Nanobody variants against a bacterial DUF4177 domain-containing protein

The binder covers a face of the target built mostly from beta strands, where aromatic and aliphatic side chains lie among charged ones and loops form the rim. The target is a bacterial DUF4177 domain-containing protein, possibly a single domain of it, and the binder is a 122-residue nanobody.

Target sequence: MRYKVVELSIVTDDNIEEVLNTWTPRGWTFESLHFAMGTGSKRPSMAFLFFVRSRDDTSEAGELLGEEGEL

Starting nanobody: QVQLQESGGGLVQAGGSLRLSCAASGRSVSGLVMGWFRQAPGKEREFVAAVRWLSGRTYNADSVKGRFTISRDNAKNTVSLQMNSLKPEDTAVYYCAAFDTDPDEDDNEVYWGQGTQVTVSS

Co-folded model of the target and the binder:
């Protein structure tokens, strides 16, 4: 399982949408969004967006053997 | 590779306290964010708290603000989560996590611990 994790330091609807539109067309599947509050903050000061992508696991035999370069 | 080992979970009465610890080994964690996620039965995993290793900046979910405090020990490569004023809704498996968000990498590293059960009884 491969990850893309995007840290968003200015949390707005537009910025979240931009991150989603950047990575999903590149083959990344959105997995989760996590809002984070800084010390003393009254609203989220950051967000983490997790995207996942299968390590090239397209078939049975190649994947089962797990050899480098064969995939 | 980074290996994460949680400890400190258990059963506690509502209003009580627990302290979770997570030790990292294998490689340096200096470029990572380390912290805690939790998952209750039938629910999605949710963010709890994190510390950016290099800067020491900390963050928490709104649901635990003022009750949970994350801290790090640079010398031991350890993060700890002090959980006070525990509520039954805090019952979950707590997972330590370490990850980077480097935009220049093709993908990012994410490491998960095995999880430690926290049960808060009323």
């Amino acid at each position: 399982m491969r990850y893309k994790v995007v840290e968003l330091s200015i949390v707005t609807d537009d910025n979240i949408e931009e991150v989603l539109n950047t990575w999903t067309p590149r083959g990344w599947t959105f997995e989760s969004l996590h809002f984070a509050m800084g010390t003393g903050s009254k609203r989220p000061s950051m967000a983490f967006l997790f995207f996942v992508r299968s390590r090239d696991d397209t078939s049975e035999a190649g994947e089962l053997l797990g050899e480098e370069g064969e995939l | 590779q980074v290996q994460l080992q949680e400890s400190g979970g258990g059963l506690v009465q509502a209003g009580g306290s627990l302290r979770l610890s997570c030790a990292a080994s294998g490689r340096s964690v200096s470029g990572l964010v380390m912290g805690w996620f939790r998952q209750a039965p039938g629910k999605e995993r949710e963010f709890v708290a994190a510390v950016r290793w290099l800067s020491g900046r900390t963050y928490n979910a709104d649901s635990v603000k003022g009750r949970f405090t994350i801290s790090r020990d640079n010398a031991k490569n350890t993060v700890s989560l002090q959980m006070n004023s525990l509520k039954p809704e805090d019952t979950a498996v707590y997972y330590c996590a370490a990850f980077d968000t480097d935009p220049d990498e093709d993908d990012n590293e994410v490491y998960w611990g095995q999880g430690t059960q926290v049960t808060v009884s009323s």

All structures and effects here come from comparing computed models of the complex, and none is measured. Residues are numbered sequentially along each chain, not by an antibody scheme. Every mutation is in the nanobody, and each variant is built on and compared with the running best.

Variant 1. Glu105Lys reverses a charge in CDR3, where the glutamate's backbone hydrogen-bonds to target Lys4. The mutation is predicted to strengthen binding and enters the running best. Lysine keeps the same bond, as a backbone contact allows, so the contacts do not explain the gain.

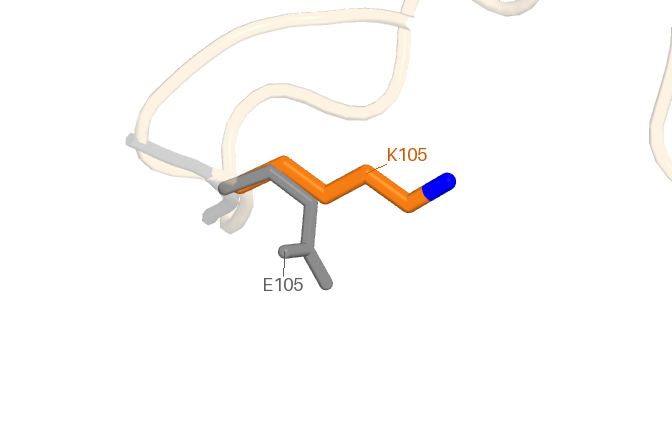
Glu105Lys, with no target residue near enough to draw; close-ups show the old side chain in gray, the new in orange and target residues in blue. Dashes in these pictures mark polar contacts in a single prediction; the discussion ignores those that don't recur across predictions.

Variant 2. Val110Met lengthens a CDR3 side chain that rests against target Tyr3 and Phe50. It is predicted to weaken binding and is dropped. Methionine reaches the same rings and binder Asn108 gains contact with target Lys4, but binder Thr101 loses its hydrogen bond to target Glu7. The longer chain may shift the loop.

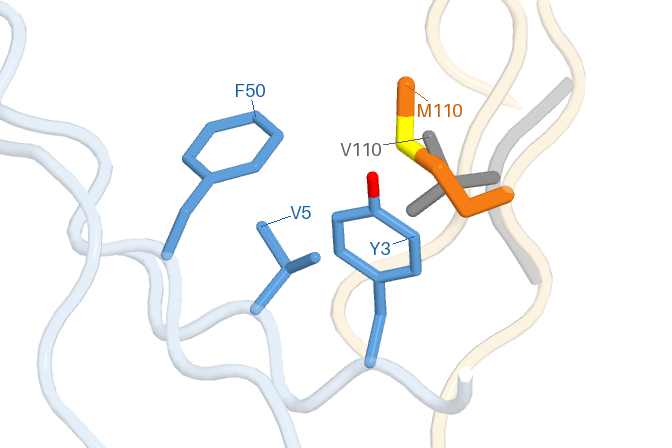
Val110Met with target Tyr3, Val5 and Phe50.

Variant 3. Phe99Tyr + Asp107Arg alters two CDR3 residues. Phe99 sits on target Val5, Phe48 and Phe50, while Asp107 lies against target Arg2 and Trp28 and forms a salt bridge with the arginine. The pair is predicted to destabilize the complex greatly and is discarded. No reliable binding geometry emerges. Charge repulsion or a hydroxyl on a hydrophobic patch could each be responsible.

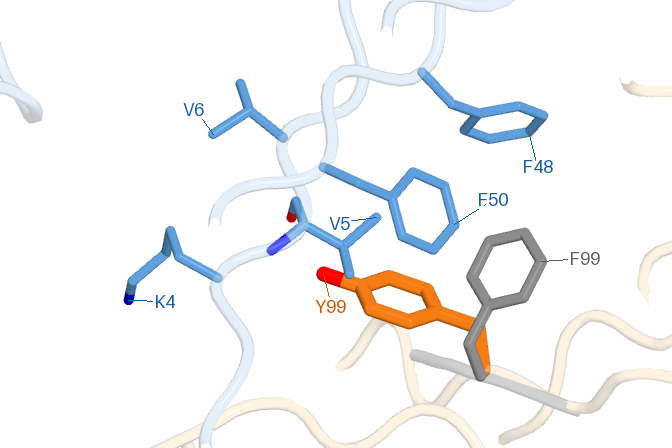
Phe99Tyr, overlaid on the earlier design's pose, with target Val5, Phe48 and Phe50.

Variant 4. Asn108Met replaces a CDR3 residue that pairs backbone to backbone with target Tyr3, touches target Val5 and hydrogen-bonds to that valine's backbone. Binding is predicted to weaken sharply, so asparagine stays. The nanobody's placement becomes uncertain. Methionine lacks the amide that bonds to the target's main chain, which probably helps anchor the loop.

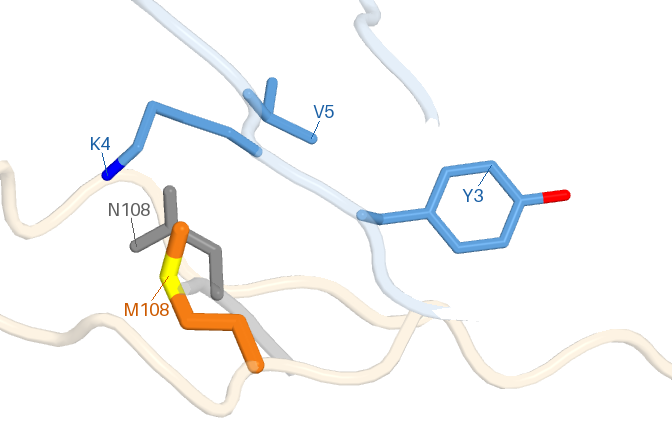
Asn108Met with target Tyr3, Lys4 and Val5.

Variant 5. Asp107Gly removes the side chain that touches target Trp28 and pairs with target Arg2. This is predicted to destabilize the complex severely and is not kept. The model settles on no trustworthy arrangement. Losing the salt bridge and packing is the likely cause, perhaps compounded by glycine's flexibility.

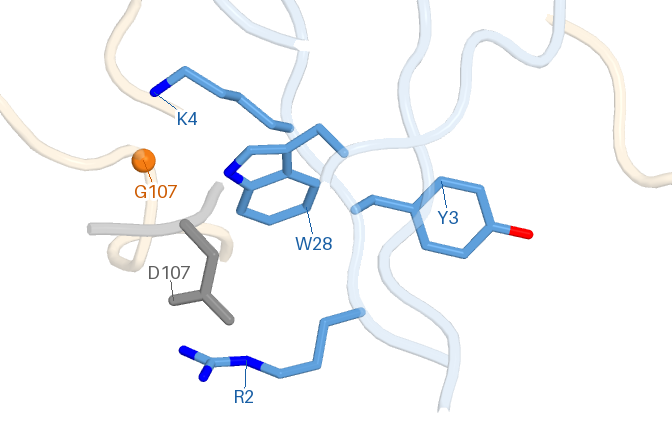
Asp107Gly with target Arg2, Tyr3, Lys4 and Trp28.

Variant 6. Phe99Trp + Asp107Glu enlarges the ring over target Val5, Phe48 and Phe50 and lengthens the acid beside target Arg2 and Trp28. Together they are predicted to stabilize the complex, and both join the running best. Trp99 covers the two phenylalanines but leaves Val5, and Glu107 keeps the aspartate's contacts.

Elsewhere, binder Tyr59 and Asn108 gain packing against target Met37 and Lys4 respectively, binder Phe47 leaves target Phe48, and binder Asp106 loses its backbone bond to target Lys4. Preserving aromatic and acidic character while adjusting the fit may explain the gain, though neither mutation can be credited alone.

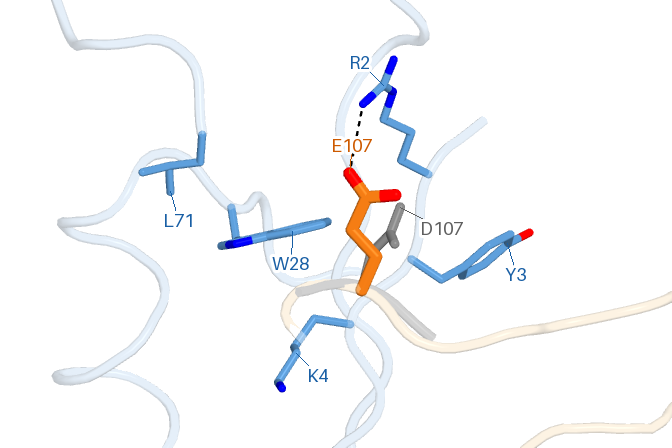
Asp107Glu with target Arg2, Tyr3, Lys4 and Trp28.

Variant 7. Val33Ile + Arg52Lys changes a CDR1 valine that only grazes target Phe48 and a CDR2 arginine that forms a salt bridge with target Glu7. The combination is predicted to strengthen binding and becomes the running best. Ile33 now rests on Phe48, while Lys52 retains the bridge and adds contact with target Met46. Either or both may help by covering more hydrophobic surface.

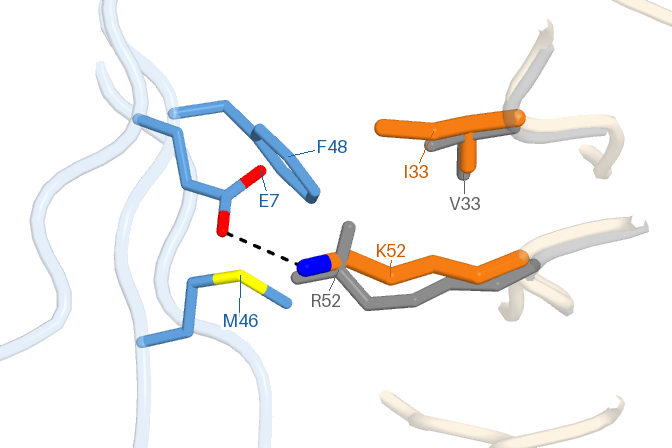
Arg52Lys + Val33Ile with target Glu7, Met46 and Phe48.

Variant 8. Trp99Val + Pro103Gln shrinks the side chain on target Phe48 and Phe50 and replaces a CDR3 proline that just brushes target Lys4. The variant is predicted to weaken binding greatly and is set aside. Its docking is unresolved. Valine probably leaves a gap over the rings, although losing proline could also loosen the loop.

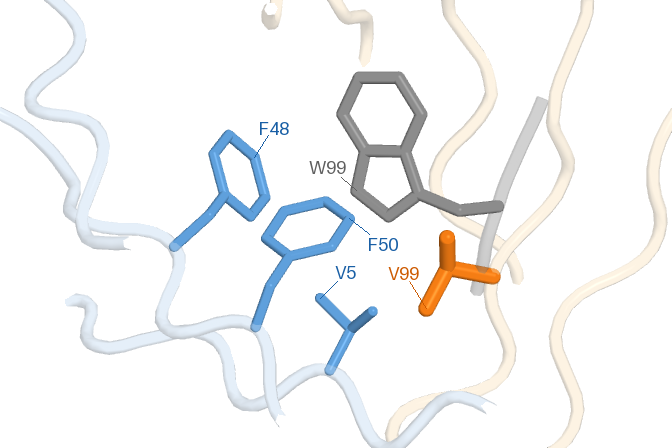
Trp99Val with target Val5, Phe48 and Phe50.

Variant 9. Glu107Lys reverses the charge of the residue that meets target Trp28 and bridges to target Arg2. The complex is predicted to be strongly destabilized, and glutamate remains. No dependable placement is found. Lysine would face a like charge, and the pattern across Asp, Glu, Gly, Arg and Lys suggests that this position needs an acid.

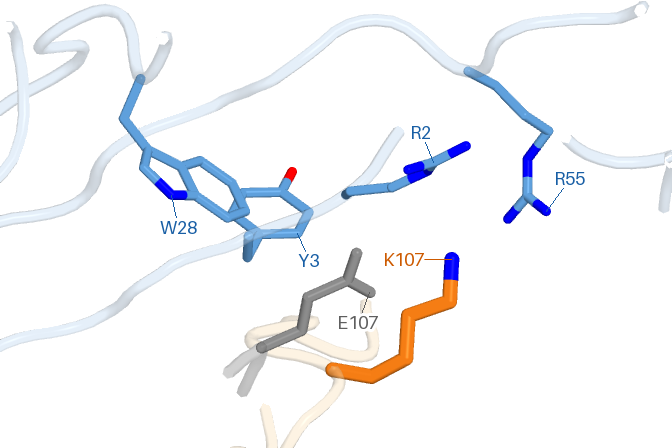
Glu107Lys, overlaid on the earlier design's pose, with target Arg2, Tyr3 and Trp28.

Variant 10. Ile33Trp + Val110Trp puts large rings where isoleucine contacts target Phe48 and valine contacts target Tyr3 and Phe50. The two are predicted to weaken binding drastically and are abandoned. The model cannot seat the nanobody with confidence, plausibly because one or both sites lack room for tryptophan.

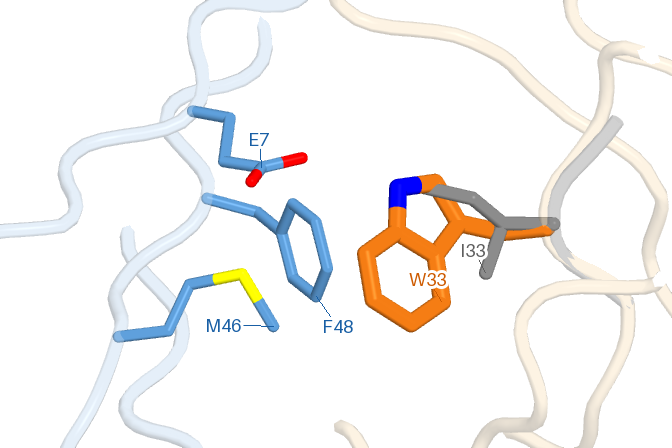
Ile33Trp, overlaid on the earlier design's pose, with target Glu7, Met46 and Phe48.

Variant 11. Thr101Arg replaces a small CDR3 residue tucked against target Val5, Glu7 and Phe48, with a hydrogen bond to the glutamate. It is predicted to destabilize the complex greatly, so threonine is retained. The binding mode is left undefined. Arginine could in principle pair with Glu7, but it is probably too long for this partly hydrophobic niche.

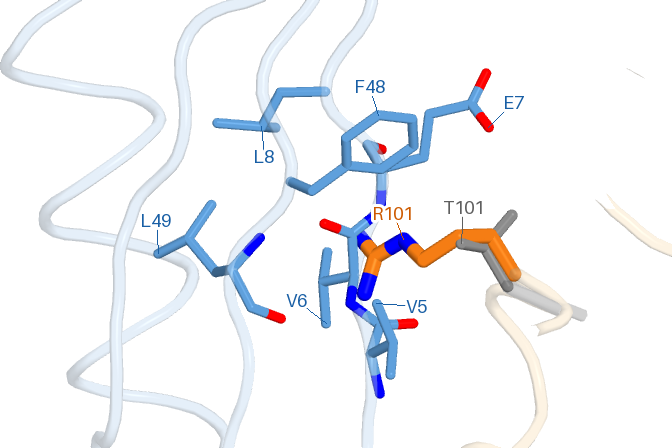
Thr101Arg, overlaid on the earlier design's pose, with target Val5, Glu7 and Phe48.

Variant 12. Asn108Trp + Val110Tyr replaces the asparagine that runs along target Tyr3, Lys4 and Val5 and the valine against target Tyr3 and Phe50. Binding is predicted to weaken severely, and neither is carried forward. No credible arrangement results. The lost amide and crowding by either ring are possible causes.

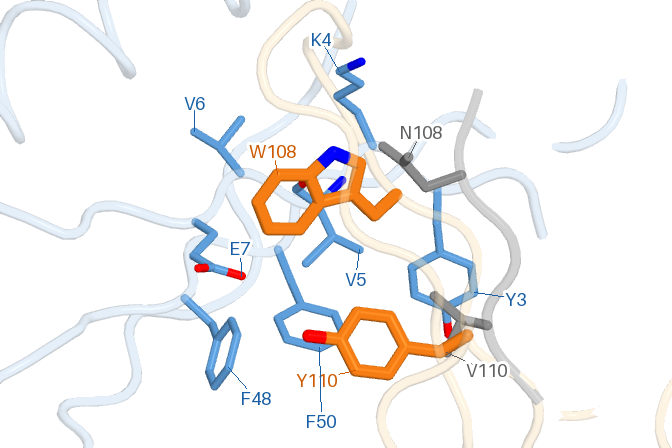
Asn108Trp + Val110Tyr, overlaid on the earlier design's pose, with target Tyr3, Lys4, Val5 and Phe50.

Variant 13. Asp106Arg + Val110Ile reverses a CDR3 charge that lightly touches target Lys4 and Trp28, and adds a carbon to the valine on target Tyr3 and Phe50. This pair is predicted to destabilize the complex sharply and is dropped. The nanobody's orientation is unclear. Arginine may be repelled by Lys4, or even isoleucine may be too large; the two effects cannot be separated.

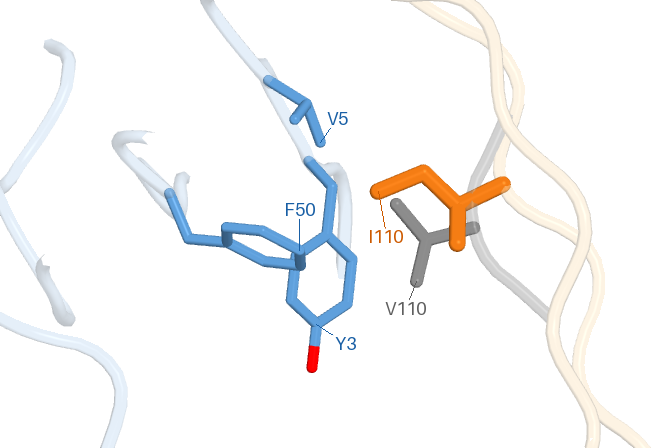
Val110Ile with target Tyr3, Val5 and Phe50.

Variant 14. Asn108Met returns on the present running best, where the asparagine hydrogen-bonds to the backbones of target Tyr3 and Val5 and lies against target Lys4 and Val5. It is again predicted to weaken binding greatly and is discarded. The placement is once more unreliable, suggesting that the intervening gains cannot make up for the amide.

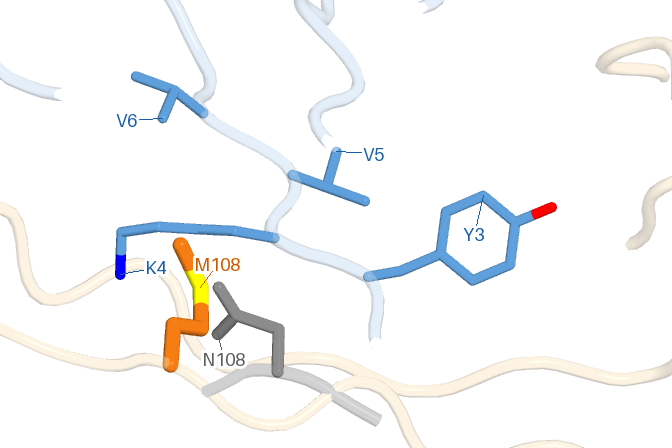
Asn108Met with target Tyr3, Lys4, Val5 and Val6.

Variant 15. Tyr59Phe + Thr101Ile removes two hydroxyls. CDR2 Tyr59 lies across target Ala36, Met37, Gly38 and Met46, while Thr101 touches target Val5, Glu7 and Phe48 and hydrogen-bonds to Glu7. The change is predicted to destabilize the complex and is not adopted. Phe59 loses contact with Ala36, and Ile101 keeps its packing without the hydrogen bond. Either loss could account for the result.

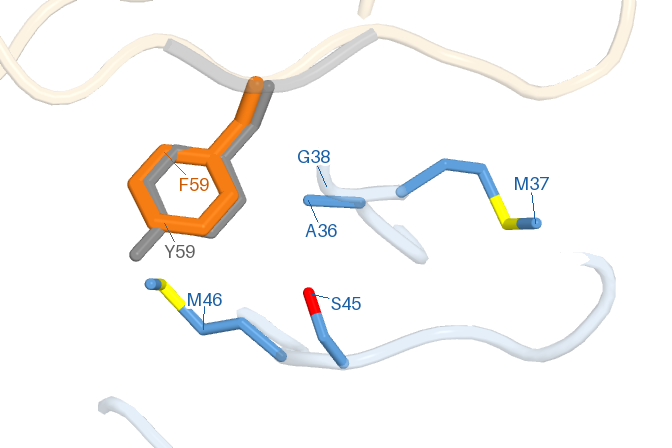
Tyr59Phe with target Ala36, Met37, Gly38 and Met46.

Variant 16. Lys52Ser + Pro103Glu shortens the residue that bridges to target Glu7 and touches target Met46, and puts an acid where proline skims target Lys4. These are predicted to weaken binding, leaving the running best unchanged. Ser52 makes no consistent target contact, Glu103 forms no salt bridge with Lys4, and binder Tyr59 leaves target Gly38. Losing the lysine's contacts is a likely contributor, though it is not tested alone.

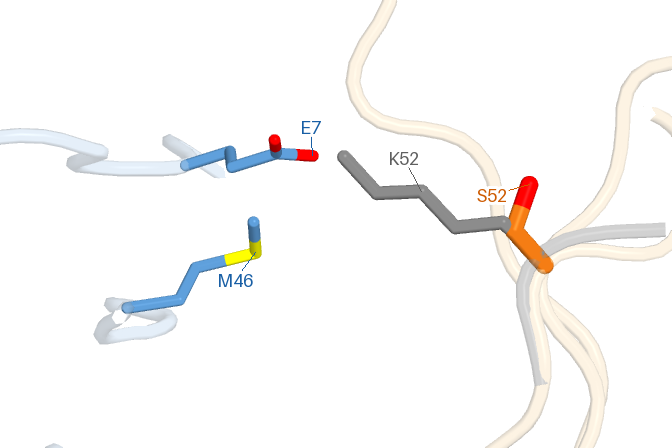
Lys52Ser with target Glu7 and Met46.

The best design overall is variant 7, carrying Val33Ile + Arg52Lys + Phe99Trp + Glu105Lys + Asp107Glu. Its interface is modelled with confidence, and it is predicted to bind far more strongly than the starting nanobody.

Final nanobody: QVQLQESGGGLVQAGGSLRLSCAASGRSVSGLIMGWFRQAPGKEREFVAAVKWLSGRTYNADSVKGRFTISRDNAKNTVSLQMNSLKPEDTAVYYCAAWDTDPDKDENEVYWGQGTQVTVSS

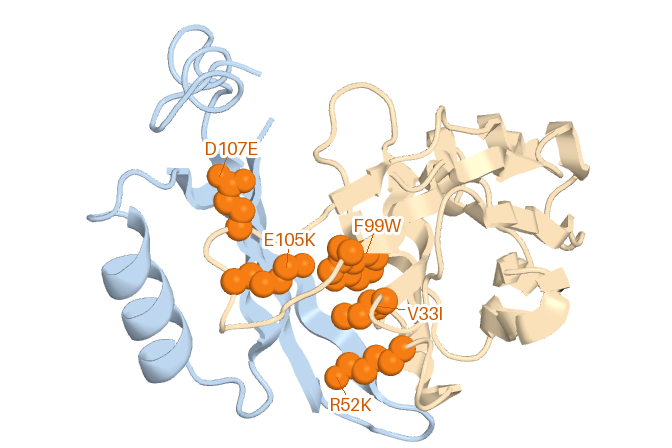
The whole final complex, with the target pale blue, the binder pale orange and side chains that differ from the start as orange spheres.

For this target, the predictions favor close-fitting hydrophobic cover of Phe48 and Phe50: a large aromatic at binder position 99 and modest aliphatic residues at 33 and 110. Around that core, they favor an acid at binder 107 for target Arg2, a base at 52 and a small hydrogen-bonding residue at 101 for target Glu7, and asparagine at 108 for the target's backbone at Tyr3 and Val5. Lysine is preferred to glutamate at 105, for unclear reasons. Binder Tyr59 covers target Ala36 to Gly38 and Met46, and framework residues Phe37, Phe47, Asn60, Lys65 and Trp112 add contacts that no mutation tests.

The clearest things to avoid in the binder, by these predictions, are losing the acid at 107, replacing the amide at 108 with a hydrophobic group, putting arginine at 101 and enlarging Val110. Valine at 99, tryptophan at 33 and arginine at 106 are also suspect, although each appears only alongside another mutation.